Scientist: The target is a BolA family transcriptional regulator from Pseudomonadota, with this sequence: MSTPVIADMRSALESALAPRSLEIIDDSARHVGHTGARGGGHFRVTLVAEAFRGRSQLERHRLVYAALAPLMSGAVHAVNIIARAPDESV

The starting binder is a nanobody of 113 residues: DVQLVESGGGLVQPGGSLRLSCAASESISSIKGLAWYRQGPGEQRELVAVIIGTSFTQYADSVKGRFTISRDNAKNMVYLLMSNLRPEDTAVYYCNRIGREPWGQGTQVTVSS

Structure prediction before any mutation:
């Protein structure tokens, strides 16, 4: 069952980076504070994209953050990013 | 459905400048990620420049400080301004939604003394 936030994240990443594969996991349950925080969700994003070829991990993370930027001011609090080029580790 | 057609390539001397154009067949205002790629003789296609949204840009290390990507959503155009060109910039240049098939014909840039 996907949340509306995951659909928005998927749309943003597809539009910006056209990943060959994209997995978004809502990891918020592990990060819901004992205080009942109402902050945005915590997500794990795994993707493979041509845009990452020849780029450092820092540059790749910046591309992903640029794609998600409109969501980071509210619905998305934290993102754990695993970003690979198509020719890596497969 | 968006078709992207590259133009503006040519023969230029080392140190010269060239502006490539990419015309879109329809509105690009909803397309967040646009890019220029290039493929030199016997080489794999490589990402040269990317623009995400209106202002975020990133460049391959080999072209940083020399190339500038920009977009004009009103005209449905993407541009690559290339300056201080070097022989190793010789390639066919492609404009694309990042990594999407099909690729266009490209535009040839040749930097030769």
């Amino acid at each position: 069952m996907s949340t509306p936030v995951i659909a928005d994240m998927r749309s943003a990443l597809e539009s910006a980076l056209a990943p060959r594969s994209l997995e978004i996991i809502d990891d918020s349950a592990r990060h819901v504070g004992h205080t009942g925080a109402r902050g945005g969700g915590h997500f794990r994003v795994t993707l493979v994209a041509e845009a990452f070829r020849g780029r450092s991990q820092l540059e790749r993370h910046r591309l992903v953050y640029a794609a998600l930027a409109p969501l980071m001011s509210g619905a998305v609090h934290a993102v754990n990013i695993i970003a690979r080029a198509p020719d890596e580790s497969v | 459905d968006v078709q992207l057609v590259e133009s503006g390539g040519g023969l230029v001397q080392p140190g010269g400048s060239l502006r490539l154009s990419c015309a879109a067949s329809e509105s690009i205002s909803s397309i967040k990620g646009l890019a220029w790629y290039r493929q030199g003789p016997g080489e794999q296609r490589e990402l040269v420049a990317v623009i995400i949204g209106t202002s975020f840009t990133q460049y391959a290390d080999s072209v940083k400080g020399r190339f500038t990507i920009s977009r004009d959503n009103a005209k449905n155009m993407v541009y690559l301004l290339m300056s201080n060109l070097r022989p190793e910039d010789t390639a066919v240049y492609y404009c694309n939604r990042i990594g999407r098939e099909p690729w266009g014909q490209g535009t040839q840039v040749t930097v030769s003394s």

How does it sit on the target?

Colleague: All the structures and effects on binding here are computed predictions, not laboratory measurements. Numbering runs sequentially along each chain, with no antibody scheme.

In the binder's CDR1, the backbones of S30, K32 and G33 hydrogen-bond to target S15. In CDR2, I52 and F56 lie against the target helix bearing L63 and A66, while Q58 and the Y59 backbone bond to target R55. In CDR3, I98 meets target A51, and R100 reaches target E14 and A18. Framework K64 forms a salt bridge with target E59, which also has the like charge of binder D61 nearby.

Scientist: Taking that as the parent sequence, what does I31Q do?

Colleague: It ranks worse. Binder I31 in CDR1 only grazes target S15, yet with glutamine there the nanobody has no reliable placement. So slight a contact does not explain the loss.

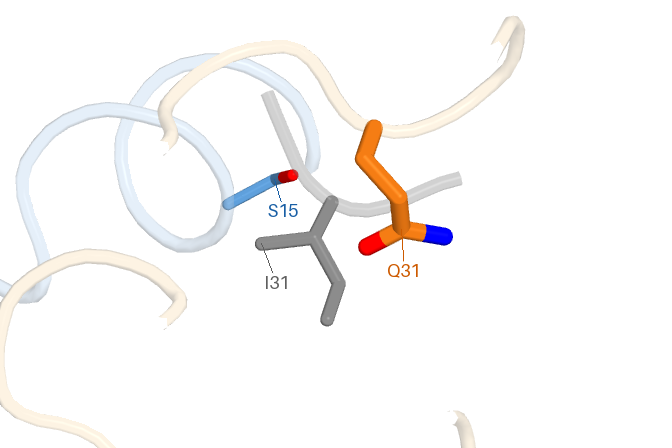
Binder edit I31Q beside target S15, with the old side chain gray, the new one orange and target residues blue. Throughout, dashed lines are the polar contacts of just the one model drawn; the text goes by what most predictions agree on, which may be fewer bonds.

Scientist: What about F56L in CDR2?

Colleague: That ranks worse too. The binder's phenylalanine rests against target R62, L63 and A66, and the leucine variant has no dependable pose. Leucine is still hydrophobic, so this patch may need the broad, flat ring.

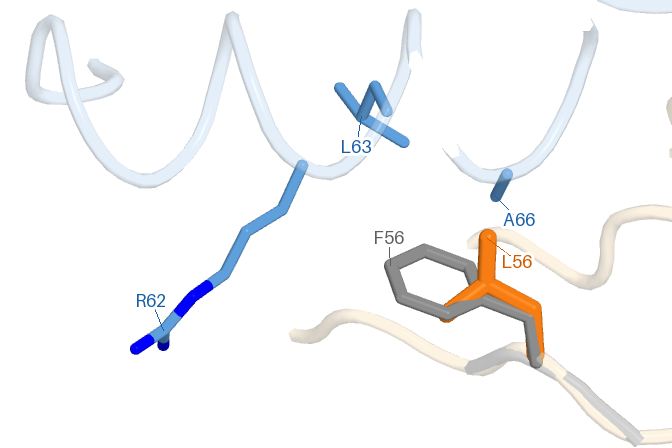
F56L overlaid on the parent's pose, with target R62, L63 and A66.

Scientist: And G33N+G99E?

Colleague: The pair ranks worse. Binder G33 shares a backbone-to-backbone hydrogen bond with target S15, while G99 in CDR3 has no consistent partner. The variant's placement is uncertain. Replacing either glycine could crowd or reshape a loop, and the effects cannot be separated.

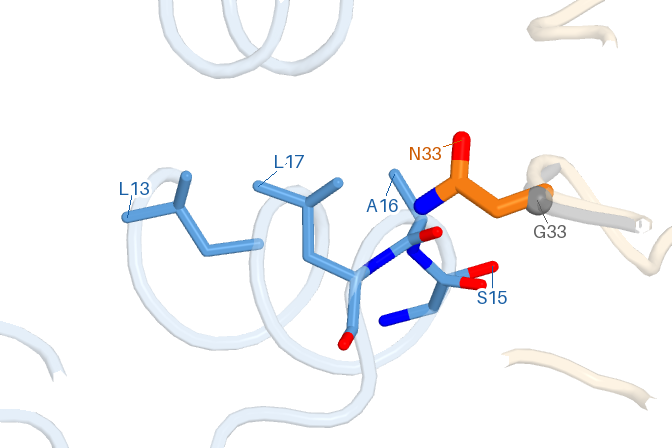
G33N overlaid on the parent's pose, near target S15, A16 and L17.

Scientist: How does I31R fare?

Colleague: Worse than the parent sequence. The light touch of binder I31 on target S15 gives way to an unsettled complex. With both glutamine and arginine falling short, I suspect the hydrophobic isoleucine helps shape CDR1.

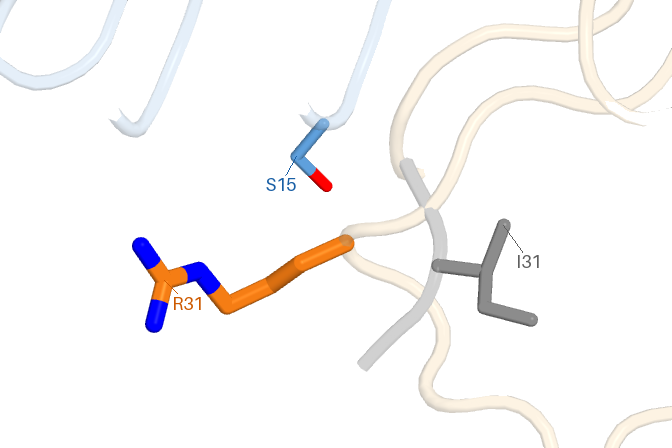
I31R overlaid on the parent's pose, next to target S15.

Scientist: What happens with K32R?

Colleague: It ranks worse. Binder K32 lies against target S15 and A16 and bonds to S15 through its backbone, whereas the arginine variant finds no clear position. The charge is unchanged, so the bulkier tip may be the difficulty.

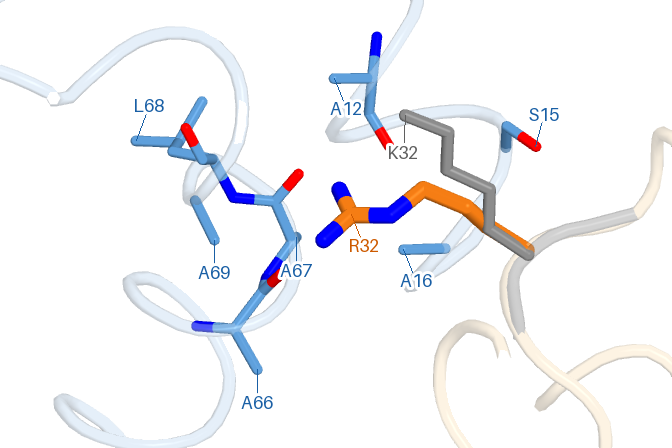
K32R overlaid on the parent's pose, with target residues including S15, A16 and A67.

Scientist: And Q58M?

Colleague: This variant ranks better and becomes the parent sequence. Binder Q58 hydrogen-bonds to target R55 and the E59 backbone, and also touches L63. Methionine instead settles against target E59, R62 and L63. The binder also loses the backbone bonds from S30 and K32 to target S15, and from Y59 to target R55. A plausible reading is that nonpolar contact with leucine and the carbon stems of charged residues is worth more here than those hydrogen bonds.

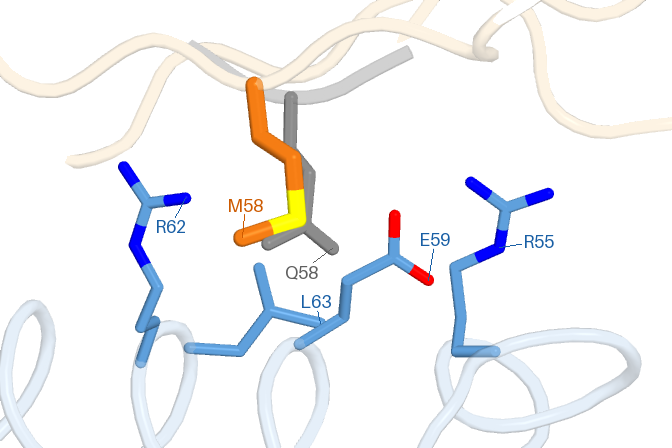
Q58M among target R55, E59, R62 and L63.

Scientist: With M58 in place, what does G33I do?

Colleague: It ranks far worse. Binder G33 comes close enough to target S15 for their backbones to bond, and with isoleucine no credible pose emerges. There is probably too little room for a branched side chain.

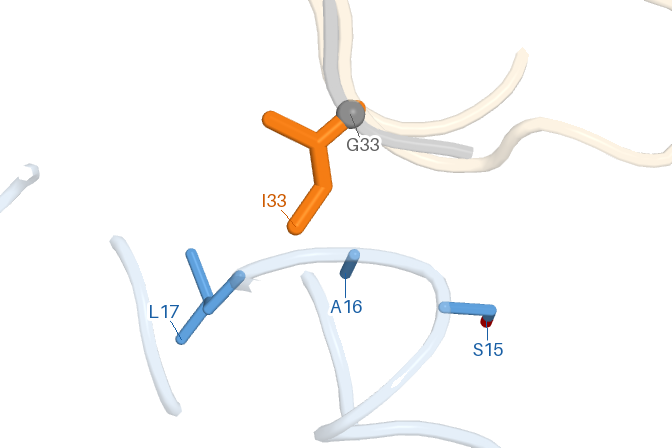
G33I overlaid on the parent's pose, against target S15, A16 and L17.

Scientist: How about G53F+M58Q?

Colleague: Far worse in rank, with the docking left uncertain. Binder G53 in CDR2 has no regular target contact, while M58 covers target E59, R62 and L63. Restoring glutamine presumably surrenders the earlier gain, and the phenylalanine may add a cost of its own.

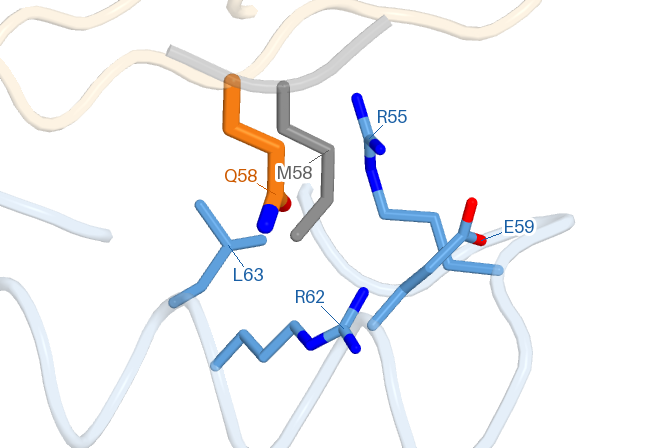
M58Q with target R55, E59, R62 and L63.

Scientist: And M58E?

Colleague: That also ranks far worse. No trustworthy arrangement replaces the methionine's contacts with target E59, R62 and L63. Despite the nearby arginines, glutamate would put a negative charge beside target E59 and against a leucine, which is likely unfavorable.

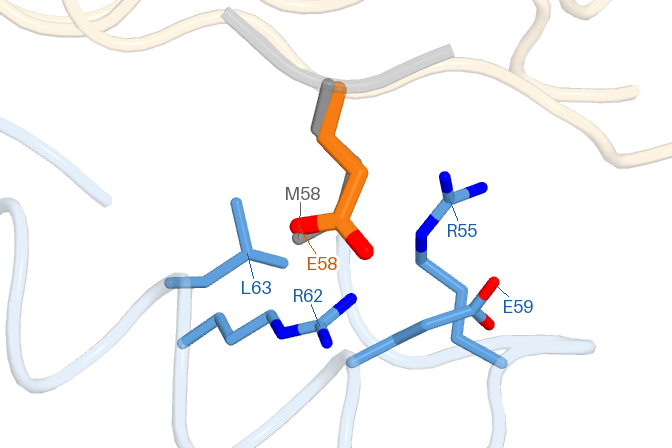
M58E beside target R55, E59, R62 and L63.

Scientist: What comes of G33Y+I52V?

Colleague: The variant ranks far worse. In the parent sequence, binder G33 bonds to target S15, and I52 leans on target L63 and A66. After the edits, the binder cannot be placed reliably. Tyrosine may crowd the first site, valine may underfill the second, or both.

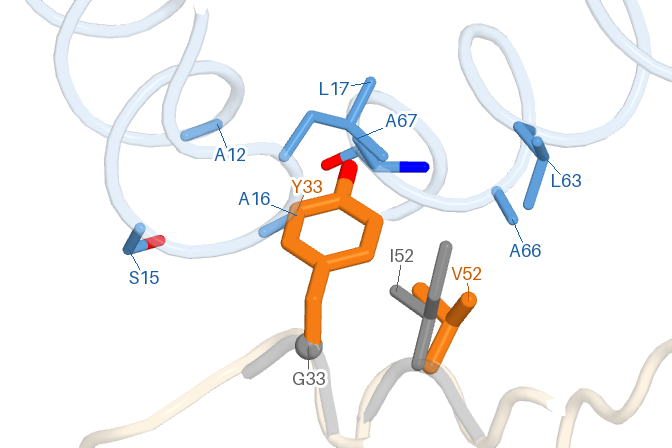
G33Y+I52V overlaid on the parent's pose, with target residues including S15, A16, L63 and A66.

Scientist: What about G53Q+I98V?

Colleague: It ranks better, and both edits join the parent sequence. Where glycine has no lasting contact, binder Q53 hydrogen-bonds to the backbone of target A67 and touches P70. In CDR3, the smaller V98 meets target L17 in place of A51, a reasonable hydrophobic pairing.

The surroundings shift too. Binder I52 trades target L63 for A16, Y59 regains its backbone bond to target R55, and K64 forms its salt bridge with target E59. Binder G33 loses its bond to target S15, and M58 its contact with target R62. This variant alone cannot say which edit helps.

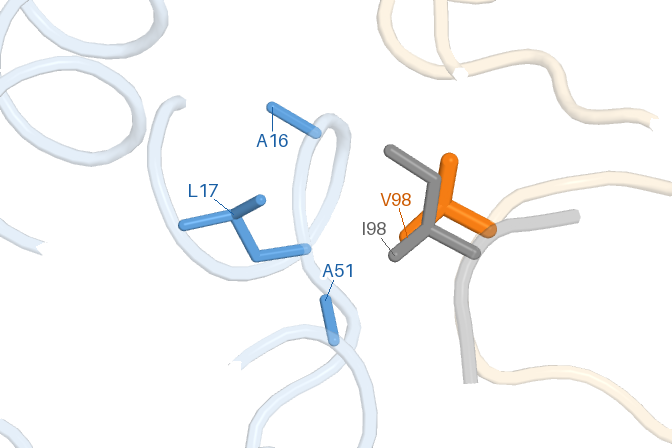
I98V near target A16, L17 and A51.

Scientist: How does F56L do in this background?

Colleague: It ranks far worse. The binder's ring still covers target R62, L63 and A66, and leucine again leaves the pose in doubt. Seeing this in two backgrounds strengthens the case for a large aromatic surface.

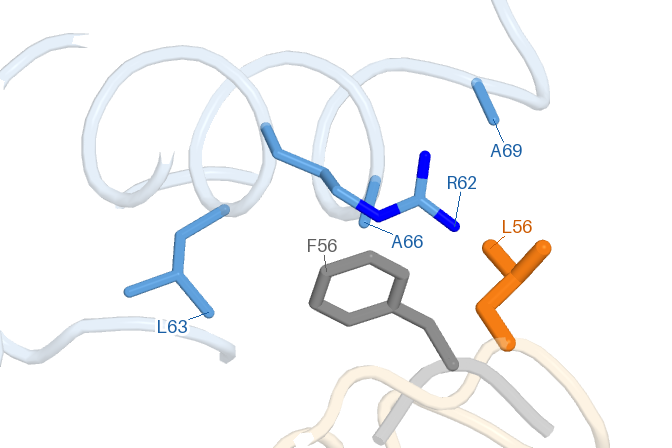
F56L with target R62, L63, A66 and A69.

Scientist: And G33L+R100T?

Colleague: Together they rank far worse, without a convincing complex. By now binder G33 only brushes target S15 and A16, and R100 hardly reaches target E14. Crowding at position 33 would fit the other replacements there, though the loss of arginine may contribute.

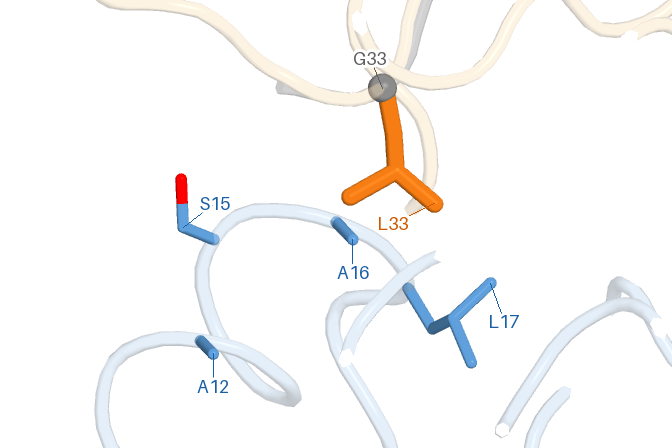
G33L overlaid on the parent's pose, near target A12, S15, A16 and L17.

Scientist: What does M58L give?

Colleague: About the same rank, so methionine stays. Binder M58 touches target R55, E59 and L63, and leucine keeps the latter two. That suggests nonpolar character matters more here than exact shape.

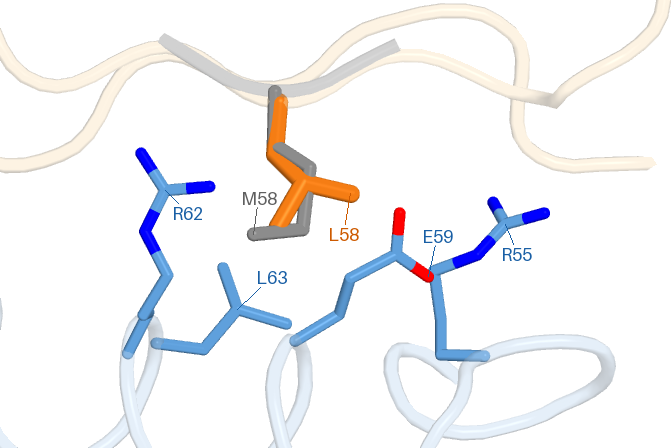
M58L among target R55, E59, R62 and L63.

Scientist: And Y59D+V98M?

Colleague: The ranking is essentially unchanged, and the pair is not kept. Binder M98 meets target L17 as valine does, while D59 only skims target R55, where Y59 has a backbone bond. Binder G33 recovers its bond to target S15 and Q53 gains contact with target A67, but the salt bridge from K64 to target E59 goes. The gains and losses may cancel.

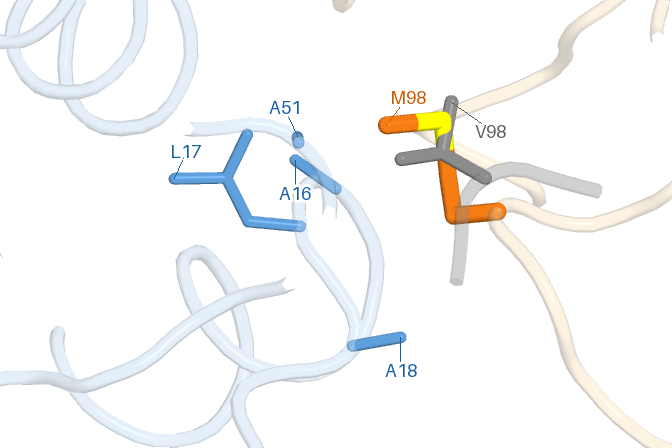
V98M beside target A16, L17, A18 and A51.

Scientist: What happens with Q53G?

Colleague: It ranks about level with the parent sequence, which keeps Q53. Glycine gives up the bond to target A67 and the contact with P70. However, binder K32 now bonds to that A67 backbone, G33 bonds to target S15, and M58 reaches target R62. The glutamine looks dispensable, which points to I98V as the likelier source of their joint gain.

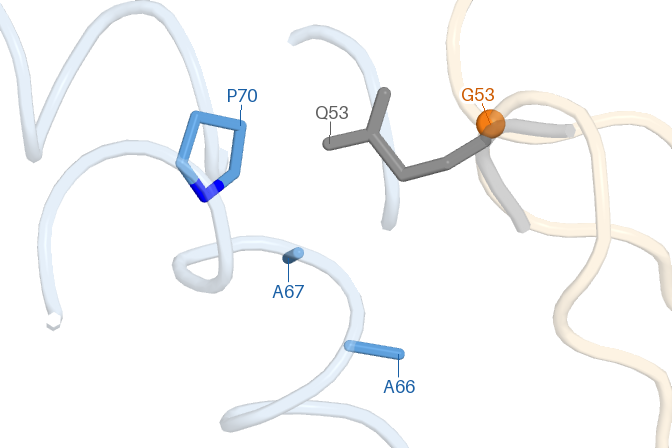
Q53G with target A66, A67 and P70.

Scientist: How about I52S?

Colleague: That edit ranks far worse. Binder I52 spans target A16 and A66, and the serine variant has no well-defined placement. A small polar side chain probably cannot fill the nonpolar space between those alanines.

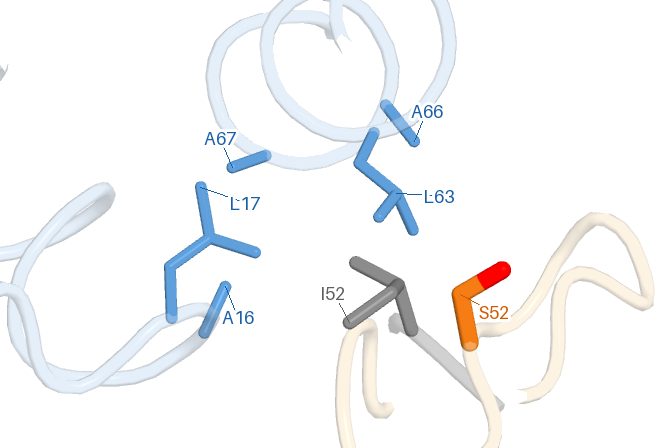
I52S among target A16, L17, L63, A66 and A67.

Scientist: And K32E+F56H?

Colleague: This pair ranks far worse as well. Binder K32 lies along target S15 and A16, and F56 along target R62, L63 and A66, but the variant's pose is too uncertain to read. One edit reverses a charge and the other makes the ring smaller and more polar, so either could be responsible.

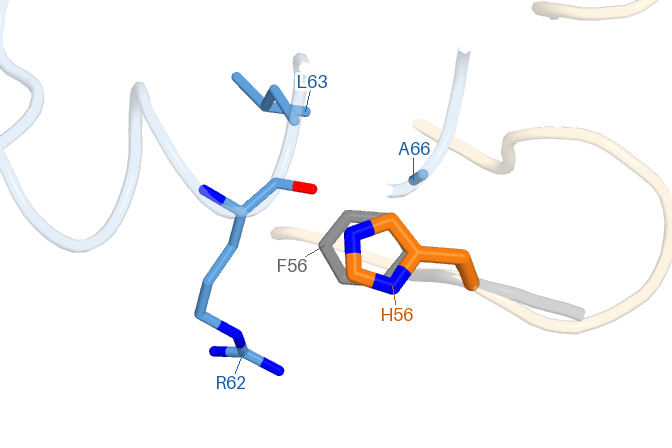
F56H overlaid on the parent's pose, with target R62, L63 and A66.

Scientist: What does Y59D do alone?

Colleague: It ranks better and is carried forward. Binder D59 keeps the backbone bond to target R55, Q53 adds contact with target A67, and K64 loses its salt bridge to target E59. Those contacts do not clearly explain the gain, although a negative charge near target R55 may help. Since Y59D+V98M only draws level, methionine at 98 appears to offset the benefit.

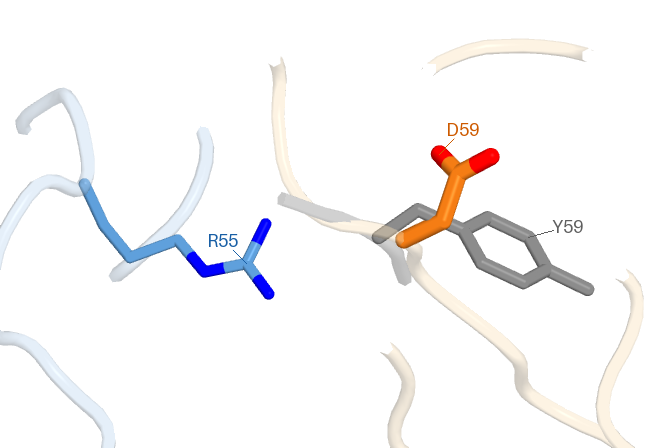
Y59D next to target R55.

Scientist: Which design is best overall?

Colleague: The one carrying G53Q+Q58M+Y59D+I98V. It ranks far better than the start, and its interface is predicted with confidence. Its sequence is: DVQLVESGGGLVQPGGSLRLSCAASESISSIKGLAWYRQGPGEQRELVAVIIQTSFTMDADSVKGRFTISRDNAKNMVYLLMSNLRPEDTAVYYCNRVGREPWGQGTQVTVSS

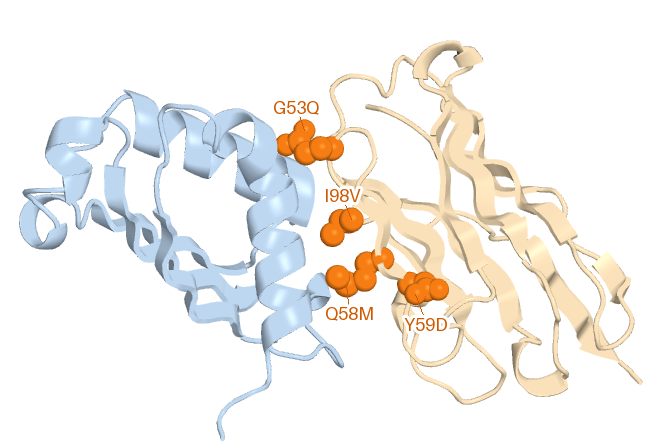
The whole final complex, with the target pale blue, the binder pale orange and side chains that differ from the start as orange spheres.

Scientist: So what does this target want from a binder?

Colleague: The predictions favor a hydrophobic CDR2 face. That means binder I52 against target A16, A66 and A67, the F56 ring against target R62 and A66, and methionine or leucine at 58 against target E59 and L63. Around that core, they favor a compact valine at binder 98 beside target L17 and, with that valine, aspartate at 59 near target R55. Binder 53 can be glutamine or glycine.

In CDR1, they favor keeping I31, K32 and the tiny G33 beside target S15 and A16. The binder changes to avoid are added bulk at 33, polar or charged side chains at 31, 52 or 58, arginine at 32, and loss of the phenyl ring at 56.